# Mutating a minibinder against a phage tail assembly protein

The target is a phage tail assembly protein from unclassified Oceanospirillaceae.

Target sequence: MTDKAAQTTPAATLGDNNDRQTVTLDEPIIRGSHSIDEIQIRTPKAGELRGLSLSNLLQLDVDTLKVLLPRITAPAITELEVDNLAPADLVQLSTKVISFLVPAEKQESLIA

Starting binder: SVSPREILRAKMEILRELYRRGVQREEVERLLDELEDFMRDNDEDLDDEGESPASVRIKKFSRYIASQIESIIIAALNQ

Backbone model:
């Protein structure tokens, strides 16, 4: 019970945990009778970045994101859905991915 | 489609996060200044999706900034 409340509250309210964040889409993804308007995205592992161009990620390259986003999103979005993201949603998701790659230095001011 | 403005703004957010985390602050600050100056100086062309000389210059600058961020992130990950 406390684990669910703690996990839900910090992530949903602040939108930032060190290894995952919730993204609200400008244009929901339609799947039959349902729509997905929120996606959780997690930090890629270092091995998941091998074979992918960080330079292309930093240029918001859709082909690179089509490989990476299906593996690190919940619910997992498909390559076709990545192709059809609104531009603002692609930017938001890409920025979150890249921010996860920035090492968290041991900063007392943020955690204290 | 994603405009050059949105792409450069995303890179600015990444540089700000690197600065906040203390990763190579002097280099990050220099890149932030350079990026801010570039965006100010090219403001009218940042939403151009054509193949004008301004659009080419903006894409080249965007790739330059990406390569600098990449170097900083890779160095930090190898620490």
């Amino acid at each position: 019970m406390t684990d669910k409340a703690a996990q839900t509250t910090p992530a949903a309210t602040l939108g930032d945990n060190n290894d995952r964040q919730t993204v609200t889409l400008d244009e929901p993804i339609i799947r039959g009778s349902h729509s997905i308007d929120e996606i959780q995205i997690r930090t890629p592992k270092a091995g998941e970045l091998r074979g992918l161009s960080l330079s292309n990620l930093l240029q918001l390259d859709v082909d690179t994101l089509k490989v990476l986003l299906p593996r690190i999103t919940a619910p997992a979005i498909t390559e076709l859905e990545v192709d059809n993201l609104a531009p603002a949603d692609l930017v938001q998701l890409s920025t979150k991915v890249i921010s996860f790659l920035v090492p968290a230095e041991k900063q007392e001011s943020l955690i204290a | 489609s994603v405009s050059p403005r949105e792409i450069l703004r995303a890179k600015m957010e990444i540089l700000r996060e690197l600065y906040r985390r203390g990763v190579q602050r002097e280099e990050v600050e220099r890149l932030l200044d350079e990026l801010e100056d570039f965006m100010r100086d090219n403001d009218e062309d940042l939403d151009d999706e054509g193949e004008s000389p301004a659009s080419v210059r903006i894409k080249k600058f965007s790739r330059y900034i990406a390569s600098q961020i990449e170097s900083i992130i890779i160095a930090a990950l190898n620490q």

Nothing here was measured; all structures and outcomes are computed predictions.

## Trial 1

Does R20E make the binder worse than the reference, the best design so far and for now the starting one?

No, it is predicted to bind about the same, so the reference stays. R20, in binder helix 1, only grazes target Q107, and glutamate finds no lasting partner. The position seems too peripheral for a charge reversal to matter.

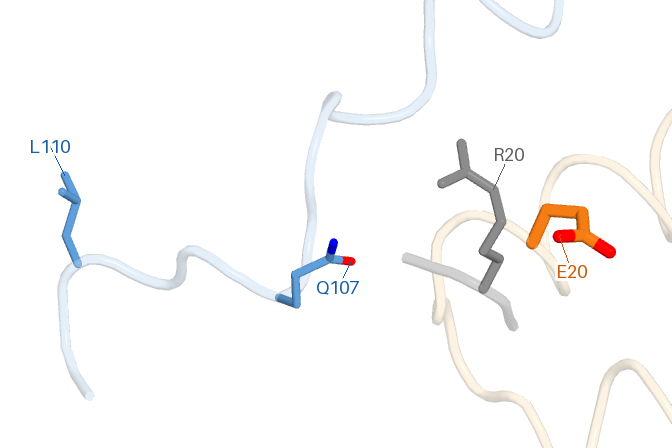
R20E with target Q107 and L110; in close-ups, old side chains are gray, new ones orange and target residues blue. Each close-up shows one of several predicted models, with close polar atoms joined by dashes; the discussion ignores those that don't recur across predictions.

## Trial 2

Is I69L a gain, a loss or a wash?

A predicted wash, and it is not kept. In binder helix 3, isoleucine and leucine both rest against target L58, which apparently accepts either of these equally sized hydrophobic side chains.

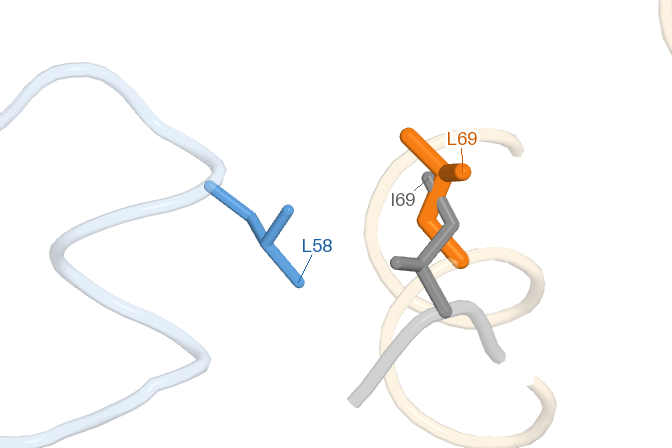
I69L with target L58.

## Trial 3

What's the binding verdict on K11T, R21Y and E70S?

Unfavorable: predicted binding is weaker, and the reference stands. Binder K11 hydrogen-bonds to the target backbone at L58, and R21 does so at S99, V102 and P103, while binder E70 lies against target L54 and S55. The variant cannot be placed reliably, so its contacts are unknown. Threonine and serine may be too short, and tyrosine lacks arginine's array of hydrogen-bond donors.

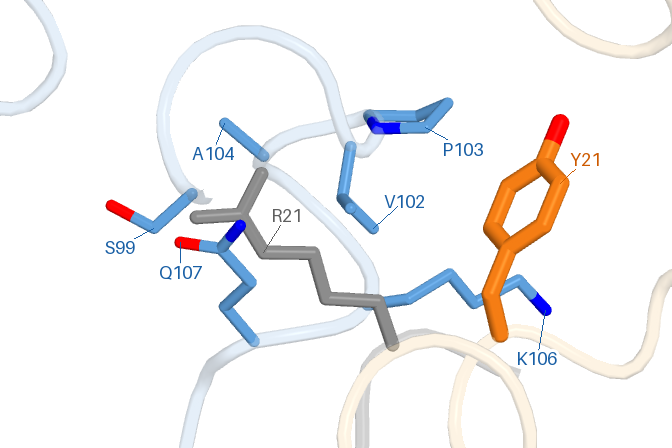
R21Y with target S99, V102, P103, A104, K106 and Q107.

## Trial 4

Are K11R, E13W, L18I and I69W together favorable or unfavorable for binding?

Unfavorable, by prediction, and all are dropped. In the reference, binder K11 and I69 engage target L58, binder L18 meets target V102, and binder E13 skims target T95. No dependable arrangement emerges for the variant. The bulky tryptophans may crowd the interface, but no mutation can be singled out.

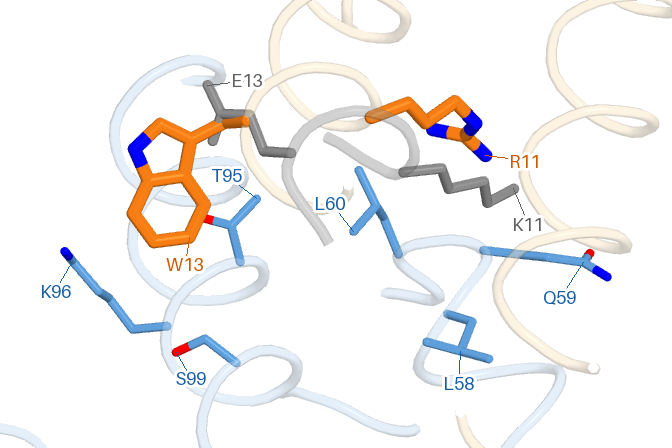
K11R and E13W with target L58, Q59, L60, T95, K96 and S99.

## Trial 5

Is the binder worse than the reference after E17M, V23I and R63Q?

No, it is predicted to bind far better, and it becomes the reference. In binder helix 1, E17 has no stable contact, whereas M17 settles against target S99 and V102. Binder R21 also gains contact with target E105 and a backbone-to-backbone hydrogen bond with target K106.

The other mutations give up contact. Binder loop residue 23 leaves target E105 and just brushes V102 and P103, while binder residue 63 loses a faint touch on target Q59. A flexible, nonpolar methionine reaching a hydrophobic patch is the likeliest explanation, although it is not tested alone.

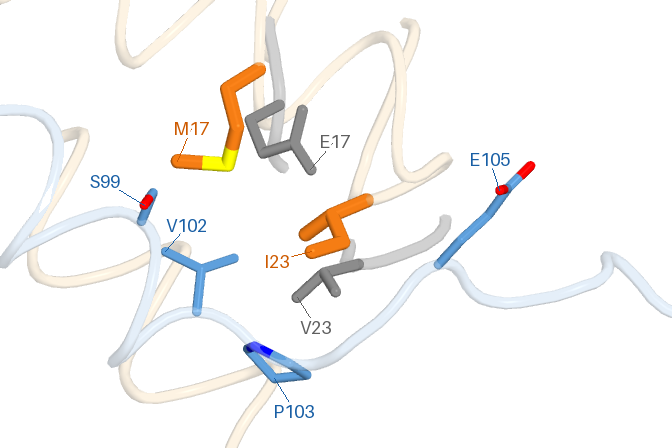
E17M and V23I with target S99, V102, P103 and E105.

## Trial 6

A quick check on S1T, E70A, I73A and I74L: gain, loss or wash?

A large predicted loss, so none is kept. In binder helix 3, A70 retains target L54 but loses S55, and A73 hardly reaches target L54 and V102, where isoleucine sits snugly. Binder T1 loses a slight contact with target P87. New packing, of binder L74 on target L54 and binder K11 on target Q59, apparently cannot make up for the shortened side chains.

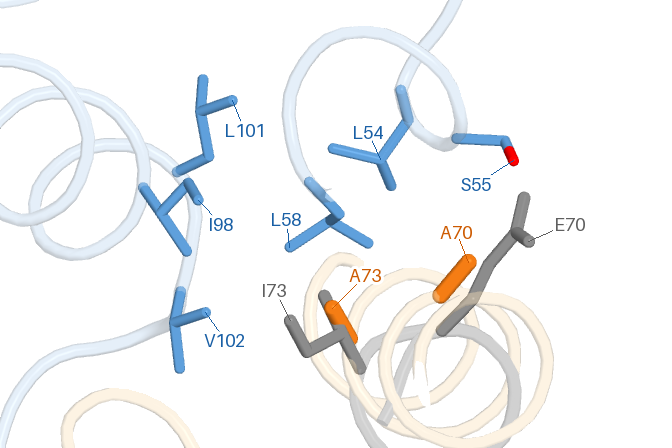
E70A and I73A with target L54, S55, L58, I98, L101 and V102.

## Trial 7

What's the verdict on V2E, I7L and K11R?

Unfavorable: modelled binding weakens, and the reference is unchanged. Binder residue 2 moves from target P87 to L90, binder L7 meets target L60 more fully, and binder R11 restores the bond to target L58's backbone that lysine no longer makes. These contacts do not explain the loss, though placing a charged glutamate against leucine may carry a cost.

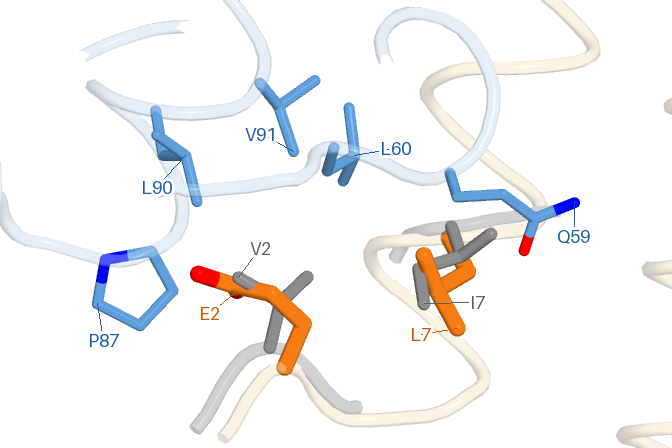
V2E and I7L with target Q59, L60, P87, L90 and V91.

## Trial 8

Is the combination of S1T, I7L, E70Q and I73K favorable or unfavorable?

Strongly unfavorable in the prediction, and it is discarded. Binder K73 abandons isoleucine's contacts with target L54 and V102, and binder A76 and L77 come away from target P103. Binder L7 and Q70 actually broaden their contacts, while T1 changes little. The likely trouble is a charge on a hydrophobic patch, loosening the end of helix 3.

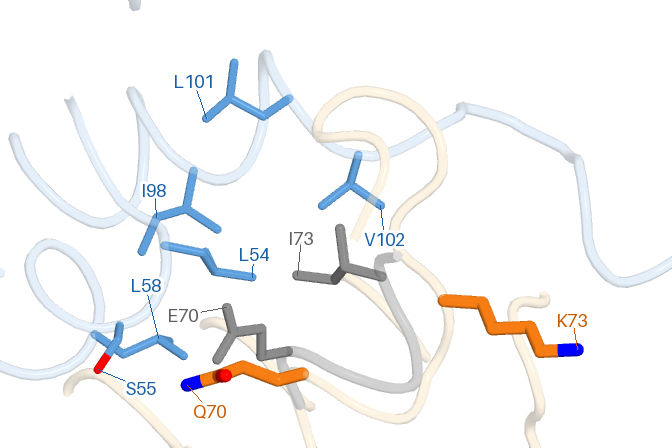
E70Q and I73K with target L54, S55, L58, I98, L101 and V102.

## Trial 9

Do A10I, R21W and A76Y leave the binder worse than the reference?

Yes, predicted binding is far worse, and they are dropped. The binder's small A10 and A76 fit against target L60 and P103 respectively, and its R21 bonds to the target backbone. The variant's placement is too uncertain to read contacts from. Crowding and the loss of arginine's hydrogen bonds are both plausible causes.

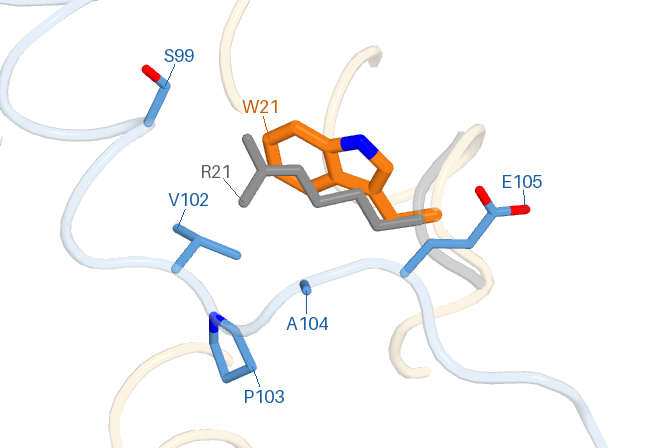
R21W, with the variant laid onto the earlier design's pose, beside target S99, V102, P103, A104 and E105.

## Trial 10

K11Q alone: gain, loss or wash?

A predicted gain, giving a new reference. Binder K11 only brushes target L58, whereas the glutamine hydrogen-bonds to its backbone. Nearby, binder I14 gains contact with target L58, and binder I7 and A66 with target Q59.

Here the credit belongs to one mutation. Arginine makes a bond to the same backbone in the losing variant of trial 7, so glutamine's advantage may also lie in a shorter, neutral side chain that lets its neighbors close in.

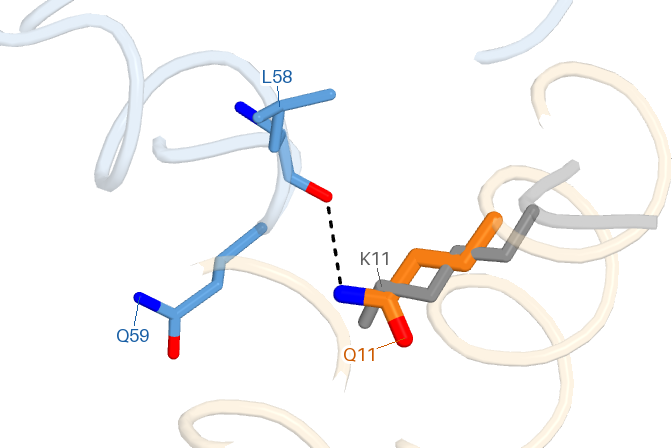
K11Q with target L58 and Q59.

## Trial 11

What's the binding verdict on E26R, K59R, I69R and L77I?

Unfavorable: computed binding is much weaker, so the reference stays. Binder R69 swaps hydrophobic contact with target L58 for a bond to its backbone, binder I77 has only a light hold on target P103, and binder R26 and R59 make no lasting contact. The binder shifts, gaining some contacts but losing the Q11 hydrogen bond and its I7 and A10 packing against target Q59 and L60, respectively. A new hydrogen bond seems a poor trade for the established fit.

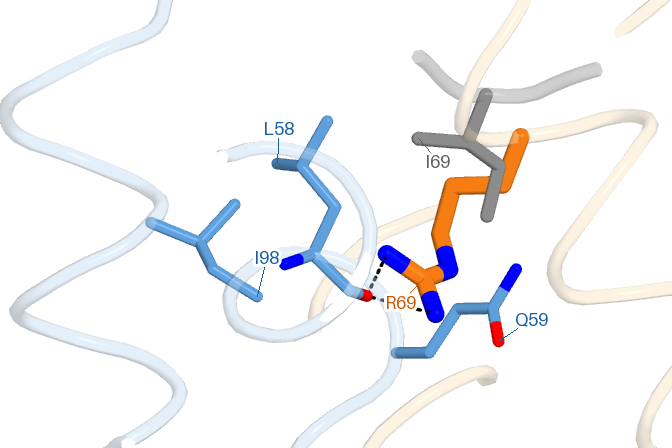
I69R with target L58, Q59 and I98.

## Trial 12

Is Q79N favorable or unfavorable for binding?

Neither; it looks neutral in the prediction and is not kept. The binder's last residue has no persistent target contact in either form, so shortening it probably changes little.

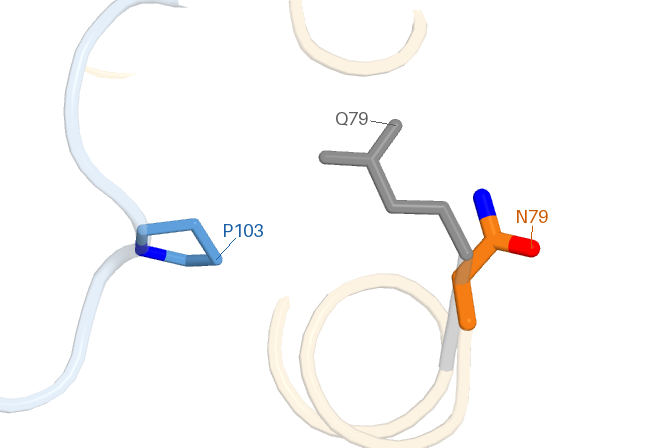
Q79N with target P103.

## Trial 13

Is the binder worse than the reference after M17E, A66F and E70F?

Yes, it is expected to bind far worse, and the set is rejected. In the reference, binder M17 covers target S99 and V102, while binder A66 and E70 meet target Q59 and L54 respectively. The variant has no trustworthy bound position. The result fits a useful role for methionine, but the added aromatic rings could also be responsible.

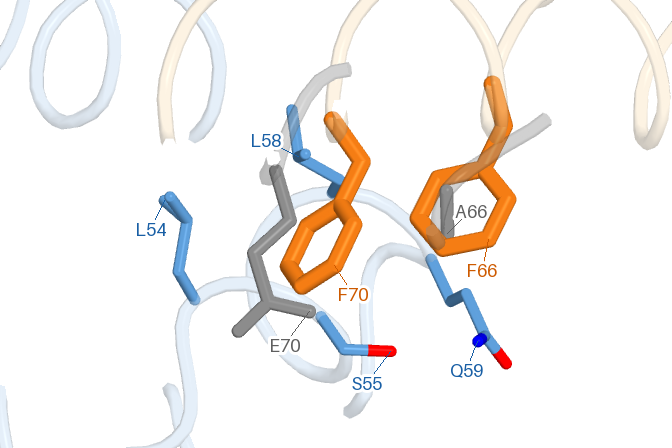
A66F and E70F with target L54, S55, L58 and Q59.

## Trial 14

Do R21I, S62A and I73Y add up to a gain, a loss or a wash?

A large predicted loss, and none carries forward. Isoleucine's side chain cannot hydrogen-bond, and binder I21 keeps only a glancing contact with target V102. Binder Y73 adds packing against target L101 and P103 and a bond to L101's backbone, but binder A76 loses target P103. Binder residue 62 remains marginal. Losing arginine's network may outweigh whatever tyrosine adds.

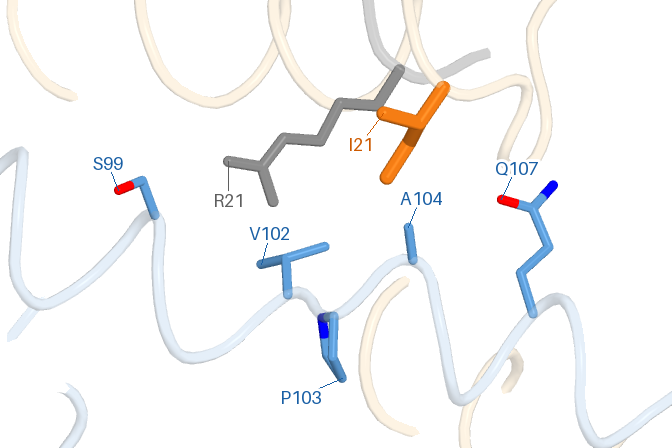
R21I with target S99, V102, P103, A104 and Q107.

## Trial 15

What's the verdict on V2F, I7V, M17R and R21K?

Unfavorable: predicted binding is much weaker, and the reference holds. Binder R17 gives up methionine's packing and puts a positive charge near target K96, probably causing repulsion. Binder K21 still meets target V102 but makes none of arginine's hydrogen bonds, despite sharing its charge. Binder F2 broadens its contacts and V7 preserves those of isoleucine, making them less likely culprits.

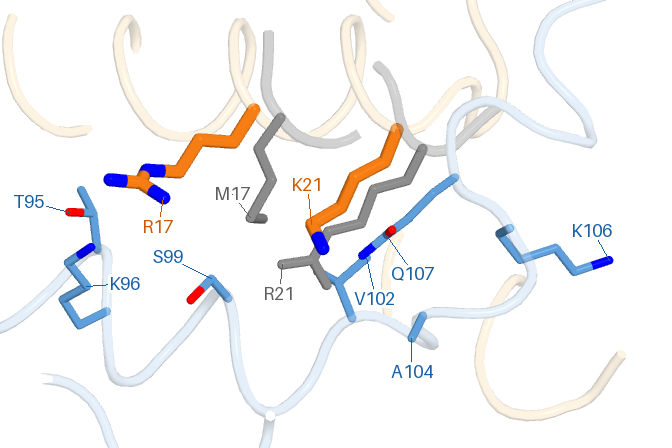
R21K and M17R with target T95, K96, S99, V102, A104, K106 and Q107.

## Trial 16

Are A10Y, L18S and R21A together favorable or unfavorable?

Neither; predicted binding is about the same, and they are not adopted. Binder S18 loses target V102, binder V2 loses target L90, and binder A21 forfeits arginine's hydrogen bonds, touching only target K106. Meanwhile, binder Y10 reaches beyond target L60 to L58, V91 and S94, hydrogen-bonding to S94 and the backbone of L57. The tyrosine may be offsetting losses elsewhere, so a neutral result can conceal a substantially changed interface.

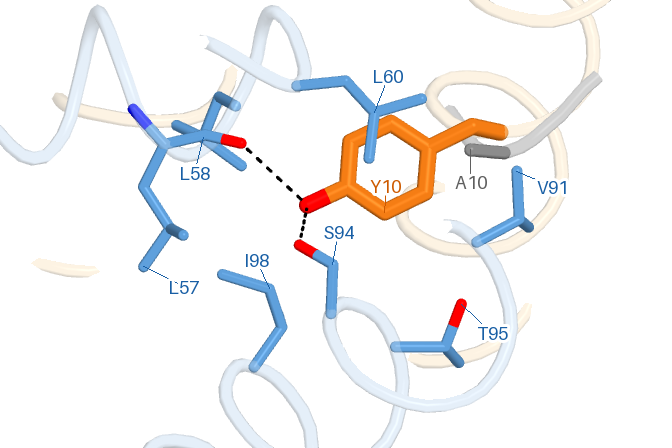
A10Y with target L57, L58, L60, V91, S94, T95 and I98.

## Trial 17

Do V2P, E6Q, S67K and I69L make the binder worse than the reference?

No, it is predicted to bind better, and it becomes the reference. In the binder's opening loop, P2 nestles against target L60, L90 and V91, where valine meets only L90. In helix 3, binder K67 reaches target S55, which serine does not, and binder A66 and I73 gain target L58.

Binder Q6 trades packing against target P87 for lighter contacts, and binder L69 stays on target L58. Since I69L is neutral in trial 2, the added packing at positions 2 and 67 is a reasonable explanation, though neither is isolated.

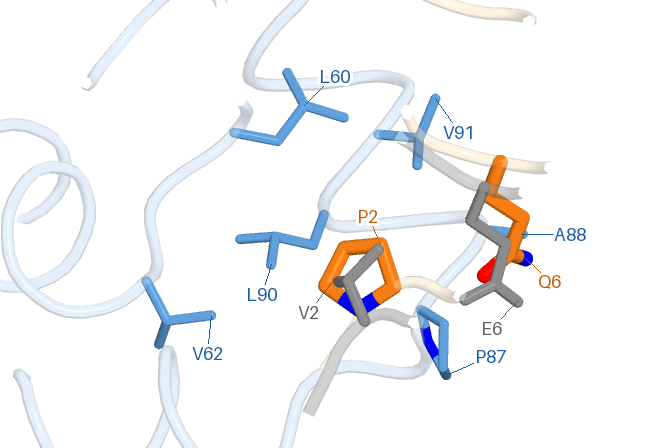
V2P and E6Q with target L60, V62, P87, A88, L90 and V91.

## Trial 18

A quick check on E29D: gain, loss or wash?

A predicted wash, so the reference stays. Neither acidic side chain, in binder helix 2, holds on to the target. Elsewhere, binder E70 gains a bond to target S55's backbone and binder R21 loses contact with target A104, with no evident net effect.

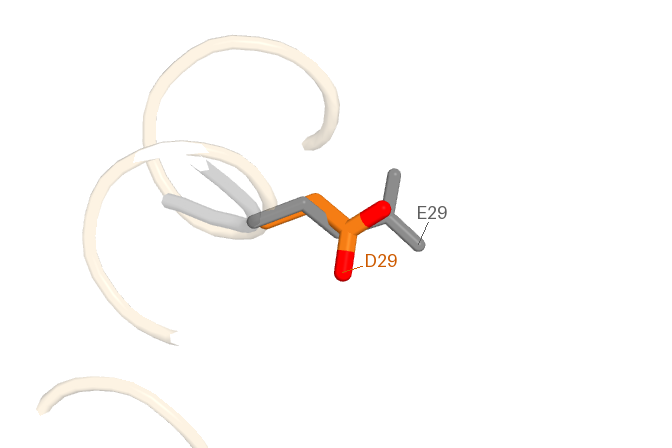
E29D, with no target residue close enough to draw.

## What does this target want from a binder?

The best design overall comes from trial 17. It carries V2P, E6Q, K11Q, E17M, V23I, R63Q, S67K and I69L, has a confidently modelled interface, and is predicted to bind far better than the start.

Final binder: SPSPRQILRAQMEILRMLYRRGIQREEVERLLDELEDFMRDNDEDLDDEGESPASVRIKKFSQYIAKQLESIIIAALNQ

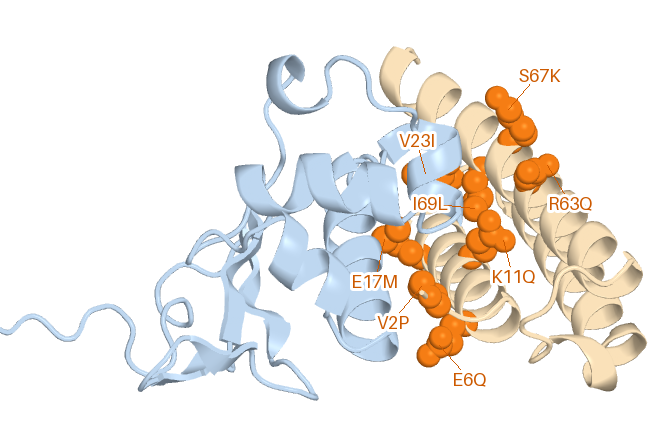
The whole final complex, with the target pale blue, the binder pale orange and side chains that differ from the start as orange spheres.

The predictions favor nonpolar cover for the target's hydrophobic surface. In binder helix 1, I14 covers target L58 and I98, while M17 and L18 meet target V102. In helix 3, leucine or isoleucine at 69 suits target L58, I73 spans target L54, L58 and V102, and A76 and L77 meet target P103. Binder P2 extends this cover to target L60, L90 and V91.

They also favor polar side chains that reach the target backbone: glutamine at binder position 11 for target L58, the only improvement isolated by a single mutation, and arginine at 21 for target S99, V102 and P103. Replacing R21 breaks even only in the variant with tyrosine at 10. Around target L54 and S55, the favored binder has a small A66 beside the longer K67 and E70.

The changes to avoid are inferred from combined mutations. The predictions disfavor charge at binder positions 17, 69 and 73, trimming 70 and 73, large rings at 66, 69, 70 and 76, and giving up R21's hydrogen bonds without new contacts to compensate.